Biochemist: What surface of the target does the binder cover?

Structural biologist: It is a patch of loops, strands and helix on a cyclic diguanosine monophosphate-binding protein from Rhodanobacteraceae. The structures and outcomes we discuss are all computed, with the interface as the basis for ranking, and none is measured.

Biochemist: The binder is a nanobody, and both chains are numbered sequentially, with no antibody scheme.

The target is: MEASRPSGERRRFQRIALQGAVKLYARDGSWPADLIDLSLRGVLVSHPAGCDQPPGTRFRMDLRIFENLPVSMGVSLMRSDATQLAFAWDRIDLDSFARLKRLLELNVEQPELLHRELTELGR

The starting binder is: QVQLQESGGGLVQPGGSLRLSCAASGSISGINIVGWYRQAPGKQREPVAISFVSGTTSYAEPVKGRFTISRDNAQNKVYLQMNSLKPEDTAVYYCWLLDLSDGYESWGQGTQVTVSS

Backbone model:
């Protein structure tokens, strides 16, 4: 549990587990995946069958949180194993970035409001 | 912890230009995302322009084509060139950095931009 060591003025963004559908696109194909967790540092998703791309590969990722909150971003594959792919942000439009940052802020500052915010964003 | 200090704000007429500067106390190269946010009176702070690790940039829709973010990694500075300014751009502008190595963000204290005739 590394989450609760505040040092005053600075905020450390933590990952949150959210459910969402993911579609990955690369030069040679596209693959569905499931969101595992999300942070301002990157995105962790399930490893889809047939996706054998090496680390460093750039993807476009379409993410839909609660089926209604769309996020589209460019990402780079940082790490893969048999069950998971870990991506870092490459490009994200500012509206998507603001929505993601707001969700992550609520997780740190006001976690009791996160549930309501996710419900309203999912509508 | 990187400290950020903005400068370059001021009063300008509509259609004018300003260049904001942000001096960082440490390196902004490597795995740092940098950008500019703004907060108008009575509104929430919103992103204006972000420069990602890859060098790609993203802009808020109201400023596309008018504002340009750039970096000087040798001098640890971030800039925002603001052209064709409108009264709607009046806000306090904040320099922002996210250090991807530890997940912490840093904010400057802000610089006021006022666009008025």
């Amino acid at each position: 549990m590394e989450a609760s060591r505040p040092s005053g003025e600075r905020r450390r963004f933590q990952r949150i587990a959210l459910q969402g559908a993911v579609k990955l696109y690369a030069r040679d194909g596209s693959w569905p995946a499931d969101l595992i967790d999300l942070s301002l540092r990157g995105v962790l998703v399930s490893h889809p069958a047939g996706c054998d791309q090496p680390p460093g590969t750039r993807f476009r990722m379409d993410l839909r949180i609660f089926e209604n909150l769309p996020v589209s971003m460019g990402v780079s594959l940082m790490r893969s194993d048999a069950t998971q792919l870990a991506f870092a942000w490459d490009r994200i439009d500012l509206d998507s970035f603001a929505r993601l940052k707001r969700l992550l802020e609520l997780n740190v500052e006001q976690p009791e409001l996160l549930h309501r915010e996710l419900t309203e964003l999912g509508r | 912890q990187v400290q950020l200090q903005e400068s370059g704000g001021g009063l300008v007429q509509p259609g004018g230009s300003l260049r904001l500067s942000c001096a960082a106390s440490g390196s902004i190269s490597g795995i740092n995302i940098v950008g500019w946010y703004r907060q108008a009176p009575g509104k929430q702070r919103e992103p204006v322009a972000i420069s990602f690790v890859s060098g790609t940039t993203s802009y808020a829709e109201p400023v596309k084509g008018r504002f340009t973010i750039s970096r000087d990694n040798a001098q640890n500075k971030v800039y925002l060139q603001m052209n064709s300014l409108k009264p709607e751009d009046t806000a306090v502008y904040y320099c922002w950095l996210l250090d991807l190595s530890d997940g912490y963000e840093s904010w400057g204290q802000g610089t006021q931009v006022t666009v008025s005739s």

What does S to K at position 58, in the binder's CDR2, do?

Structural biologist: It ranks worse. Neither version has a reliable pose, so contacts cannot say why. The start remains the running best.

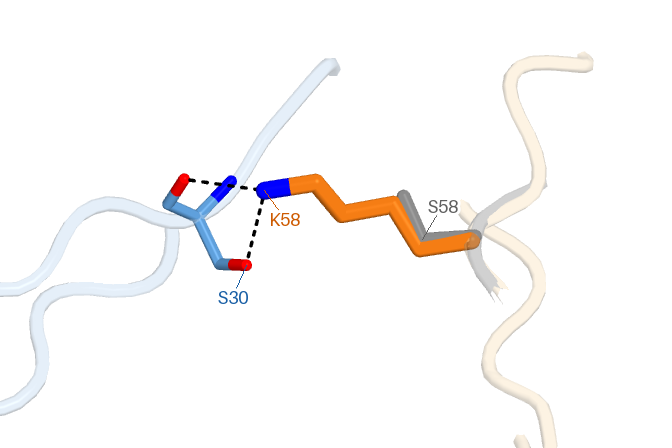
S to K at position 58 near target S30, with the old binder overlaid on the new pose, the old side chain gray, the new orange and the target blue. These views use one predicted model apiece and draw its polar contacts as dashes; the discussion ignores those that don't recur across predictions.

Biochemist: What about F to L at position 52 in CDR2, with G to L at 103, Y to F at 104 and E to Y at 105 in CDR3?

Structural biologist: The calculation disfavors the set, so it is dropped. The binder's placement is still too uncertain to interpret.

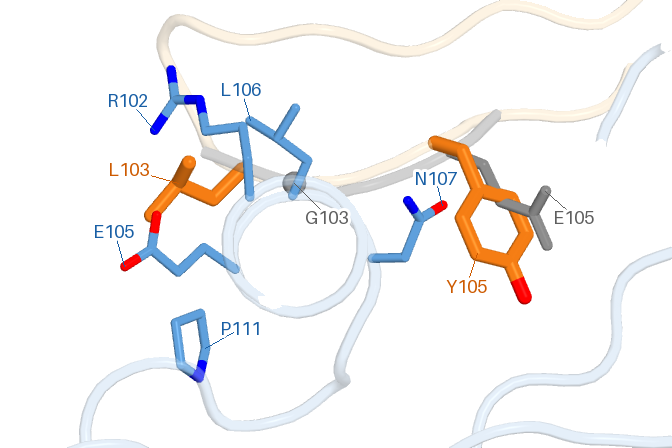
E to Y at position 105 and G to L at 103 near target R102, E105 and L106, with the old binder overlaid.

Biochemist: And G to S at position 30 in CDR1, S to D at 58, S to R at 101 and D to T at 102?

Structural biologist: That ranks lower than the start, again without a dependable pose to explain it.

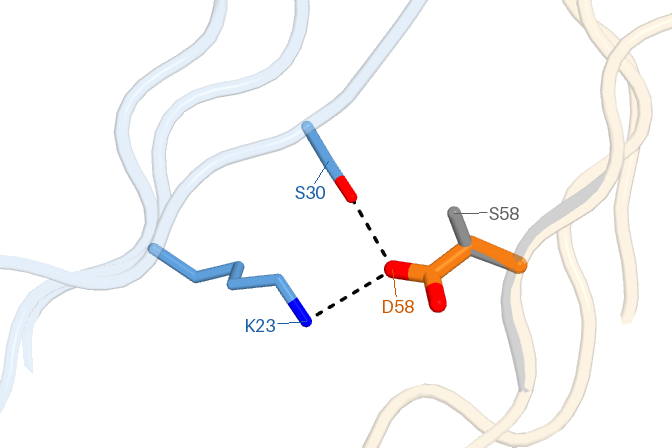
S to D at position 58 near target K23 and S30, with the old binder overlaid.

Biochemist: Take S to A at position 54, G to S at 103 and S to G at 106.

Structural biologist: These are predicted to be harmless but no help. The pose stays unresolved, and the start stands.

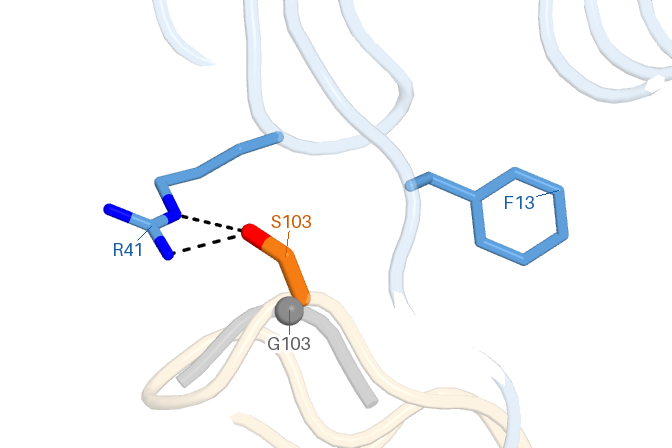
G to S at position 103, with target F13 and R41.

Biochemist: What about G to E at position 103 alone?

Structural biologist: It ranks better and becomes the running best. A credible pose appears, with the backbone of binder E103 hydrogen-bonded to that of target F13. An acid plausibly suits this arginine-rich region, although that bond does not itself involve the side chain.

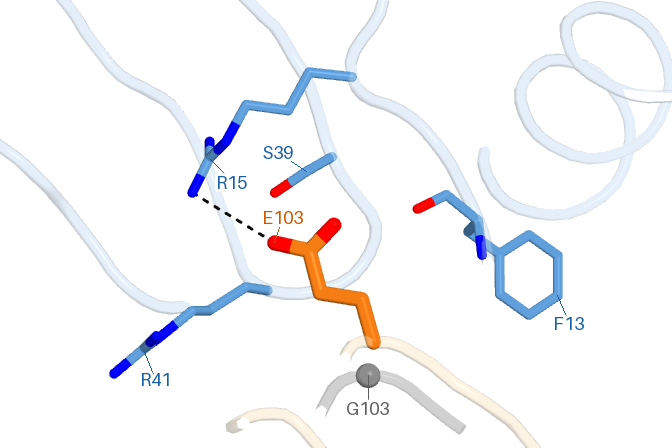
G to E at position 103, with target F13, R15, S39 and R41.

Biochemist: From there, I to L at position 31, F to R at 52, S to K at 58 and S to Y at 101?

Structural biologist: The design ranks far worse and is discarded. Binder F52 had packed against target I92 and F97, while binder S58 hydrogen-bonded to the target's I92 backbone beside L94. Now no clear pose survives. Long cationic side chains probably suit that hydrophobic patch poorly, but no edit is isolated.

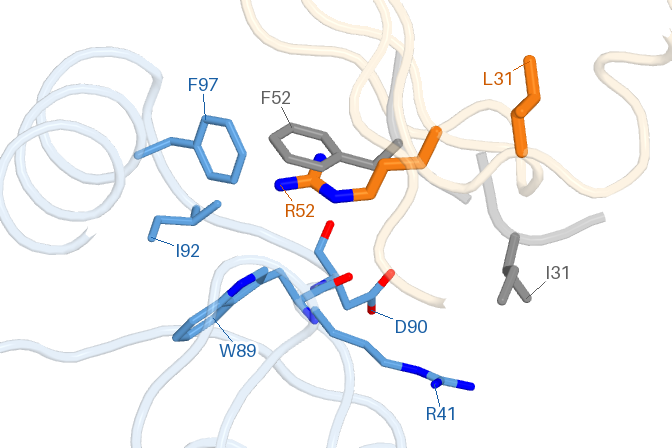
F to R at position 52 and I to L at 31, laid onto the earlier pose, with target R41, W89, I92 and F97.

Biochemist: And L to D at position 98, in CDR3?

Structural biologist: It is predicted to be very harmful, so leucine stays. It rests against target F13 and L40, and with aspartate the pose becomes uncertain. The likely cost is losing hydrophobic packing while forcing a charge against nonpolar groups.

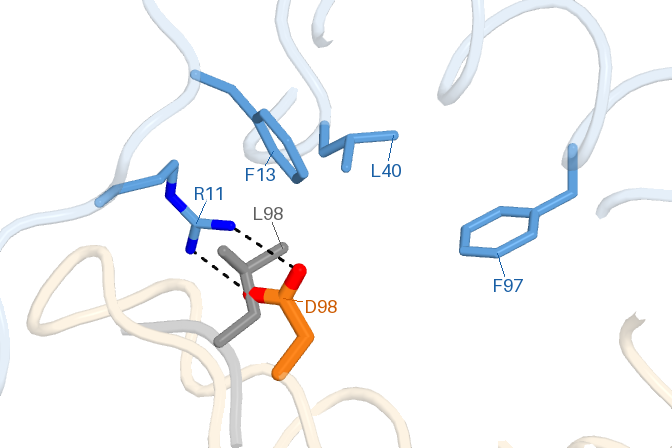
L to D at position 98, with target R11, F13, L40 and F97.

Biochemist: How about V to F at position 53, S to M at 54, Y to F at 59 and L to V at 100?

Structural biologist: This ranks higher and is the new running best. Binder F53 reaches target W89, where valine had no lasting contact, and V100 keeps the packing on target L40 and R41. Binder position 54 loses its hydrogen bond to target D90, and W96 leaves target K101. The added aromatic contact may outweigh those losses.

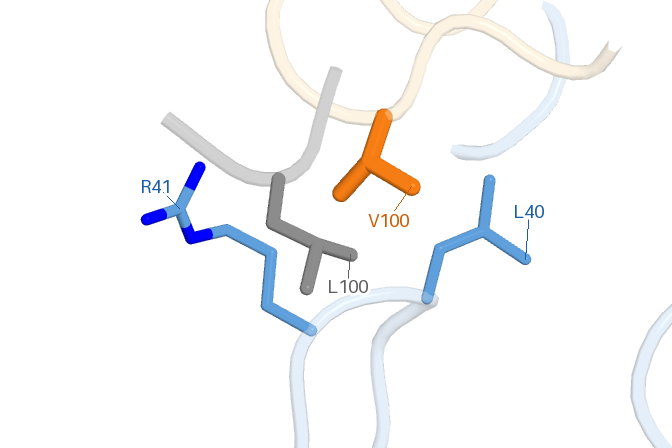
L to V at position 100, with target L40 and R41.

Biochemist: Next, T to M at position 56, S to A at 58, S to R at 101 and E to D at 103?

Structural biologist: The calculation strongly disfavors them, and none is kept. Binder T56 and S58 had hydrogen-bonded to the target backbone at D90 and I92; the variant has no trustworthy pose. Removing both hydroxyls could be responsible, though the other edits may contribute.

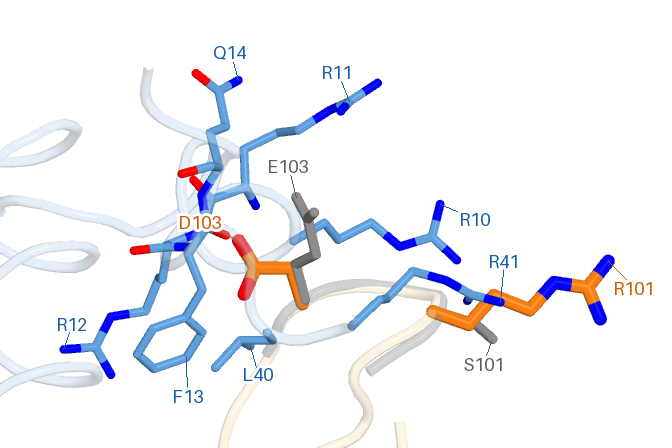
E to D at position 103 and S to R at 101, laid onto the earlier pose, with target R12, F13 and R41.

Biochemist: What of I to T at position 33, T to G at 56 and Y to T at 104?

Structural biologist: That ranks far better and takes over as the running best. The pose shifts: binder positions 33 and 53 leave target W89, while P47 gains target A98 and F52 gains D90. Binder G56 bonds to target D90 through its own backbone, and T104 still packs on R10. Smaller side chains may let the binder seat differently, with E103 now engaging target R15, S39, L40 and R41.

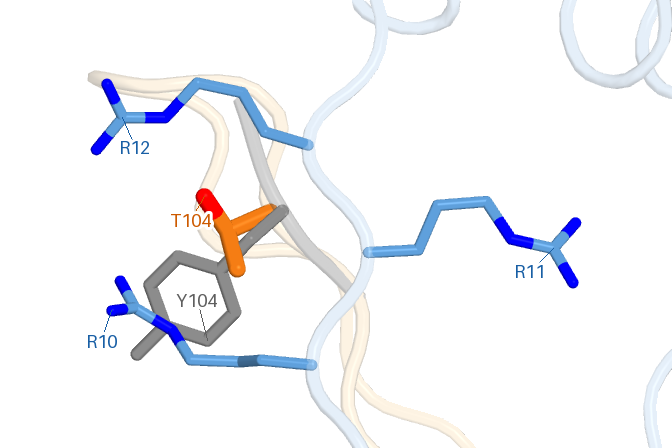
Y to T at position 104, with target R10, R11 and R12 and the old binder overlaid.

Biochemist: And E to G at position 103 on that background?

Structural biologist: It ranks lower, so glutamate stays. It provides a salt bridge to target R15 and hydrogen bonds to S39 and the backbones of F13 and L40. Glycine only grazes the area and the pose moves, suggesting that the side chain anchors CDR3.

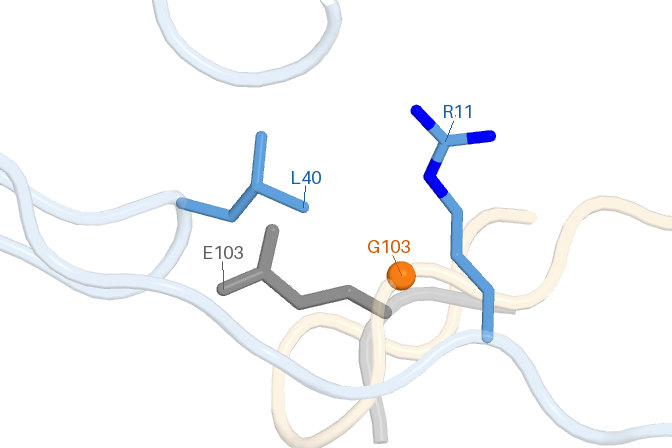
E to G at position 103, with target R11 and L40 and the old binder overlaid.

Biochemist: Consider S to D at position 58, F to Y at 59 and E to D at 103.

Structural biologist: They are computed to be highly unfavorable and are dropped. Binder D58 bonds to the target backbone at L94 instead of I92, while F52 and G56 lose target D90. Binder D103 keeps target F13 but loses R15, S39, L40 and R41. Both loops are disturbed, so blame cannot be assigned.

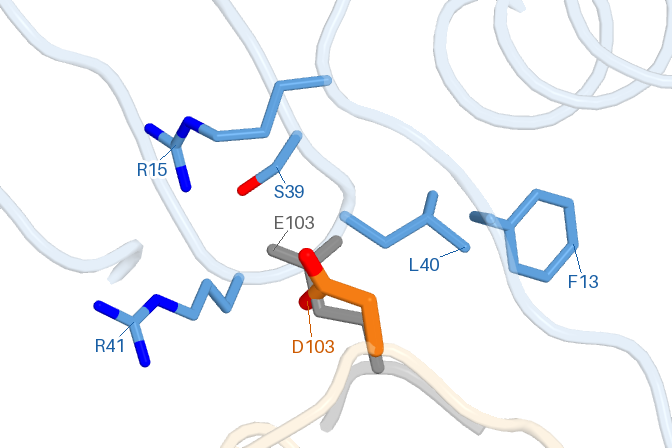
E to D at position 103, with target F13, R15, S39, L40 and R41.

Biochemist: What about M to S at position 54, V to W at 100 and T to D at 104?

Structural biologist: It ranks worse, leaving the running best unchanged. Binder S54 hydrogen-bonds to target W89 and D90, W100 bonds through its backbone to R41, and D104 forms a salt bridge with R10. But methionine's packing on target S76, M78 and A88 disappears, as does the bridge from binder E103 to R15. The new polar contacts apparently do not compensate.

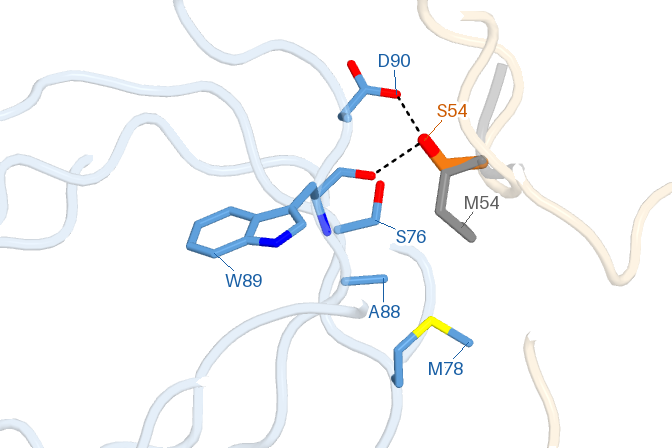
M to S at position 54, with target S76, M78, A88, W89 and D90.

Biochemist: And F to V at position 53, G to S at 56 and E to D at 103?

Structural biologist: These are predicted to be harmful and are not kept. Binder F53 had packed on target R41 and A88, whereas valine just brushes A88. Binder S56 bonds to target D90 and R91, but D103 loses R15, S39 and L40, and F52 loses some packing. Shorter side chains at 53 and 103 may cover the surface less well.

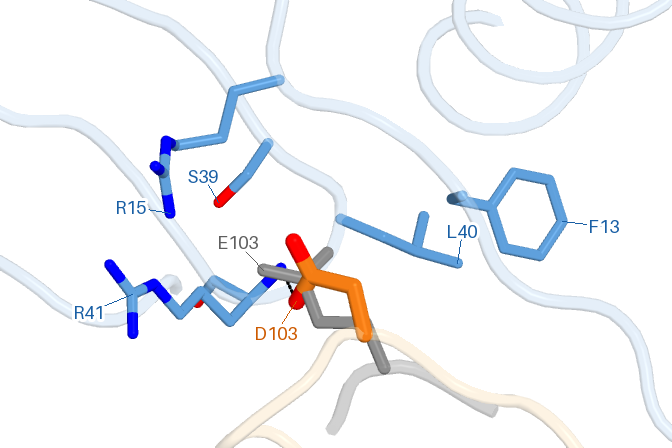
E to D at position 103, with target F13, R15, S39, L40 and R41.

Biochemist: How do M to V at position 54, S to R at 101 and S to W at 106 fare?

Structural biologist: The calculation favors them, giving a new running best. Binder V54 keeps target S76 and M78 while trading A88 for D90, and F53 gains M78. Binder W106 packs on target R10, which serine hardly reached, while R101 only skims R41. Aromatic rings often lie well against arginine, so W106 may contribute.

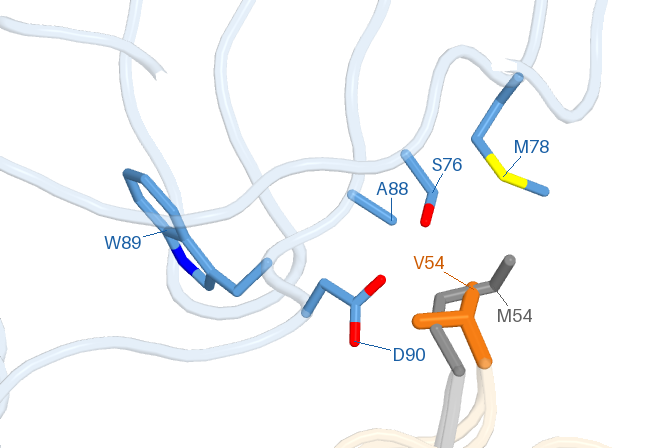
M to V at position 54, with target S76, M78, A88, W89 and D90.

Biochemist: What does E to D at position 103 do alone?

Structural biologist: It is predicted to be harmless, ranking about the same, and glutamate is retained. Aspartate loses the hydrogen bonds to target S39 and L40 but keeps the F13 backbone bond and the salt bridge that glutamate now makes with R41. Charge seems to matter more than length here, which cautions against blaming aspartate for the earlier combinations.

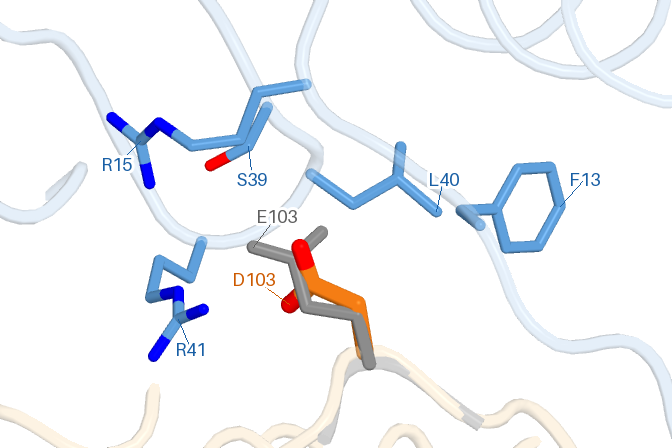
E to D at position 103, with target F13, R15, S39, L40 and R41.

Biochemist: Take I to V at position 31, V to S at 54 and G to S at 56.

Structural biologist: That ranks far lower and is set aside. Binder position 31 has no stable contact either way. Its S54 loses target S76 and M78, and F52 and F53 also lose packing. Binder S56 gains hydrogen bonds to target D90, but again these seem a poor exchange for nonpolar contact.

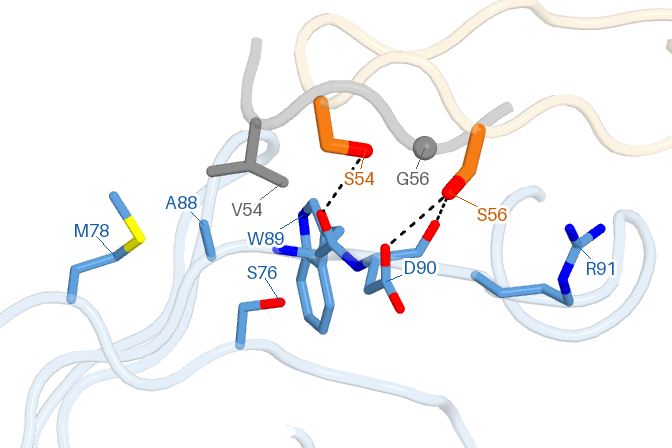
V to S at position 54 and G to S at 56, with target S76, M78, W89 and D90.

Biochemist: And E to G at position 103 in the current running best?

Structural biologist: It is computed to be unfavorable, so glutamate remains. Glycine keeps only the backbone bond to target F13. Since aspartate is tolerated, the lost salt bridge to target R41 is a likely cause.

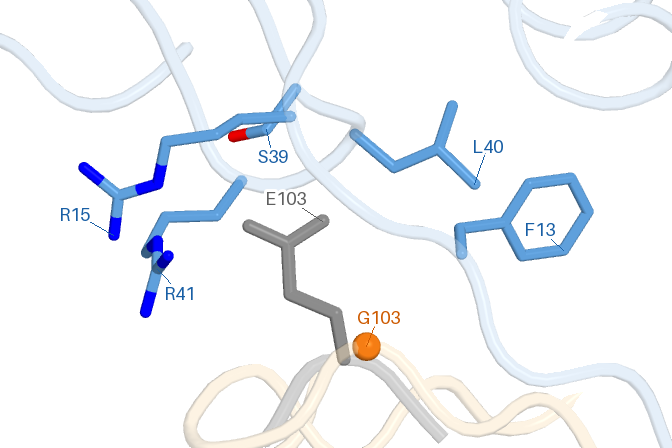
E to G at position 103, with target F13, R15, S39, L40 and R41.

Biochemist: What about G to S at position 56, L to P at 98 and E to M at 103?

Structural biologist: It ranks far worse and is dropped. Binder P98 scarcely reaches target L40, where leucine packed. Binder M103 lies against target Q14, R15 and S39 but cannot form the R41 salt bridge. Binder S56 again bonds to target D90, while V54 loses M78. Any of these edits could contribute.

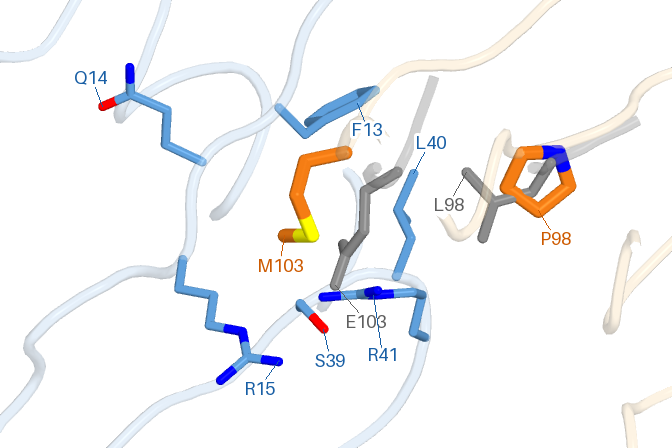
E to M at position 103 and L to P at 98, with target Q14, R15, S39, L40 and R41.

Biochemist: Which design is best overall?

Structural biologist: The one that adds V54, R101 and W106 to the earlier retained edits. It ranks far better than the start, with a confidently predicted interface.

Its sequence is: QVQLQESGGGLVQPGGSLRLSCAASGSISGINTVGWYRQAPGKQREPVAISFFVGGTSFAEPVKGRFTISRDNAQNKVYLQMNSLKPEDTAVYYCWLLDVRDETEWWGQGTQVTVSS

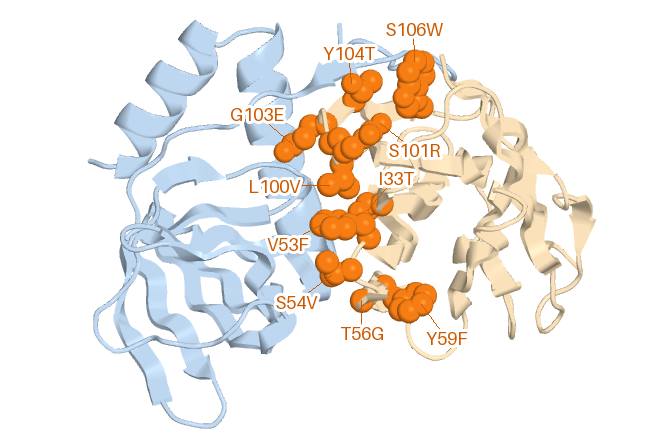
The final complex, with the target pale blue, the binder pale orange and side chains that differ from the start as orange spheres.

Biochemist: So what does this target want from a binder?

Structural biologist: The predictions favor an acid at binder position 103, near target R15 and R41, and a hydrophobic leucine at 98 against L40. Edits made singly support both. In the model, the binder's D102, E103, E105 and W107 also hydrogen-bond along the target stretch from G8 to F13, and W106 packs on R10.

Less directly, they favor nonpolar packing from CDR2: binder F52 against target W89, I92 and F97, F53 against R41, M78 and A88, and valine or methionine at 54 against M78. Glycine at binder position 56 and serine at 58, which bonds to the target's I92 backbone, accompany the best designs.

They disfavor removing the acid at 103 or putting one at 98. Judging mostly from combined edits, they also disfavor charge at 52 or 58, and serine at 54 or 56 when its hydrogen bonds come at the expense of packing.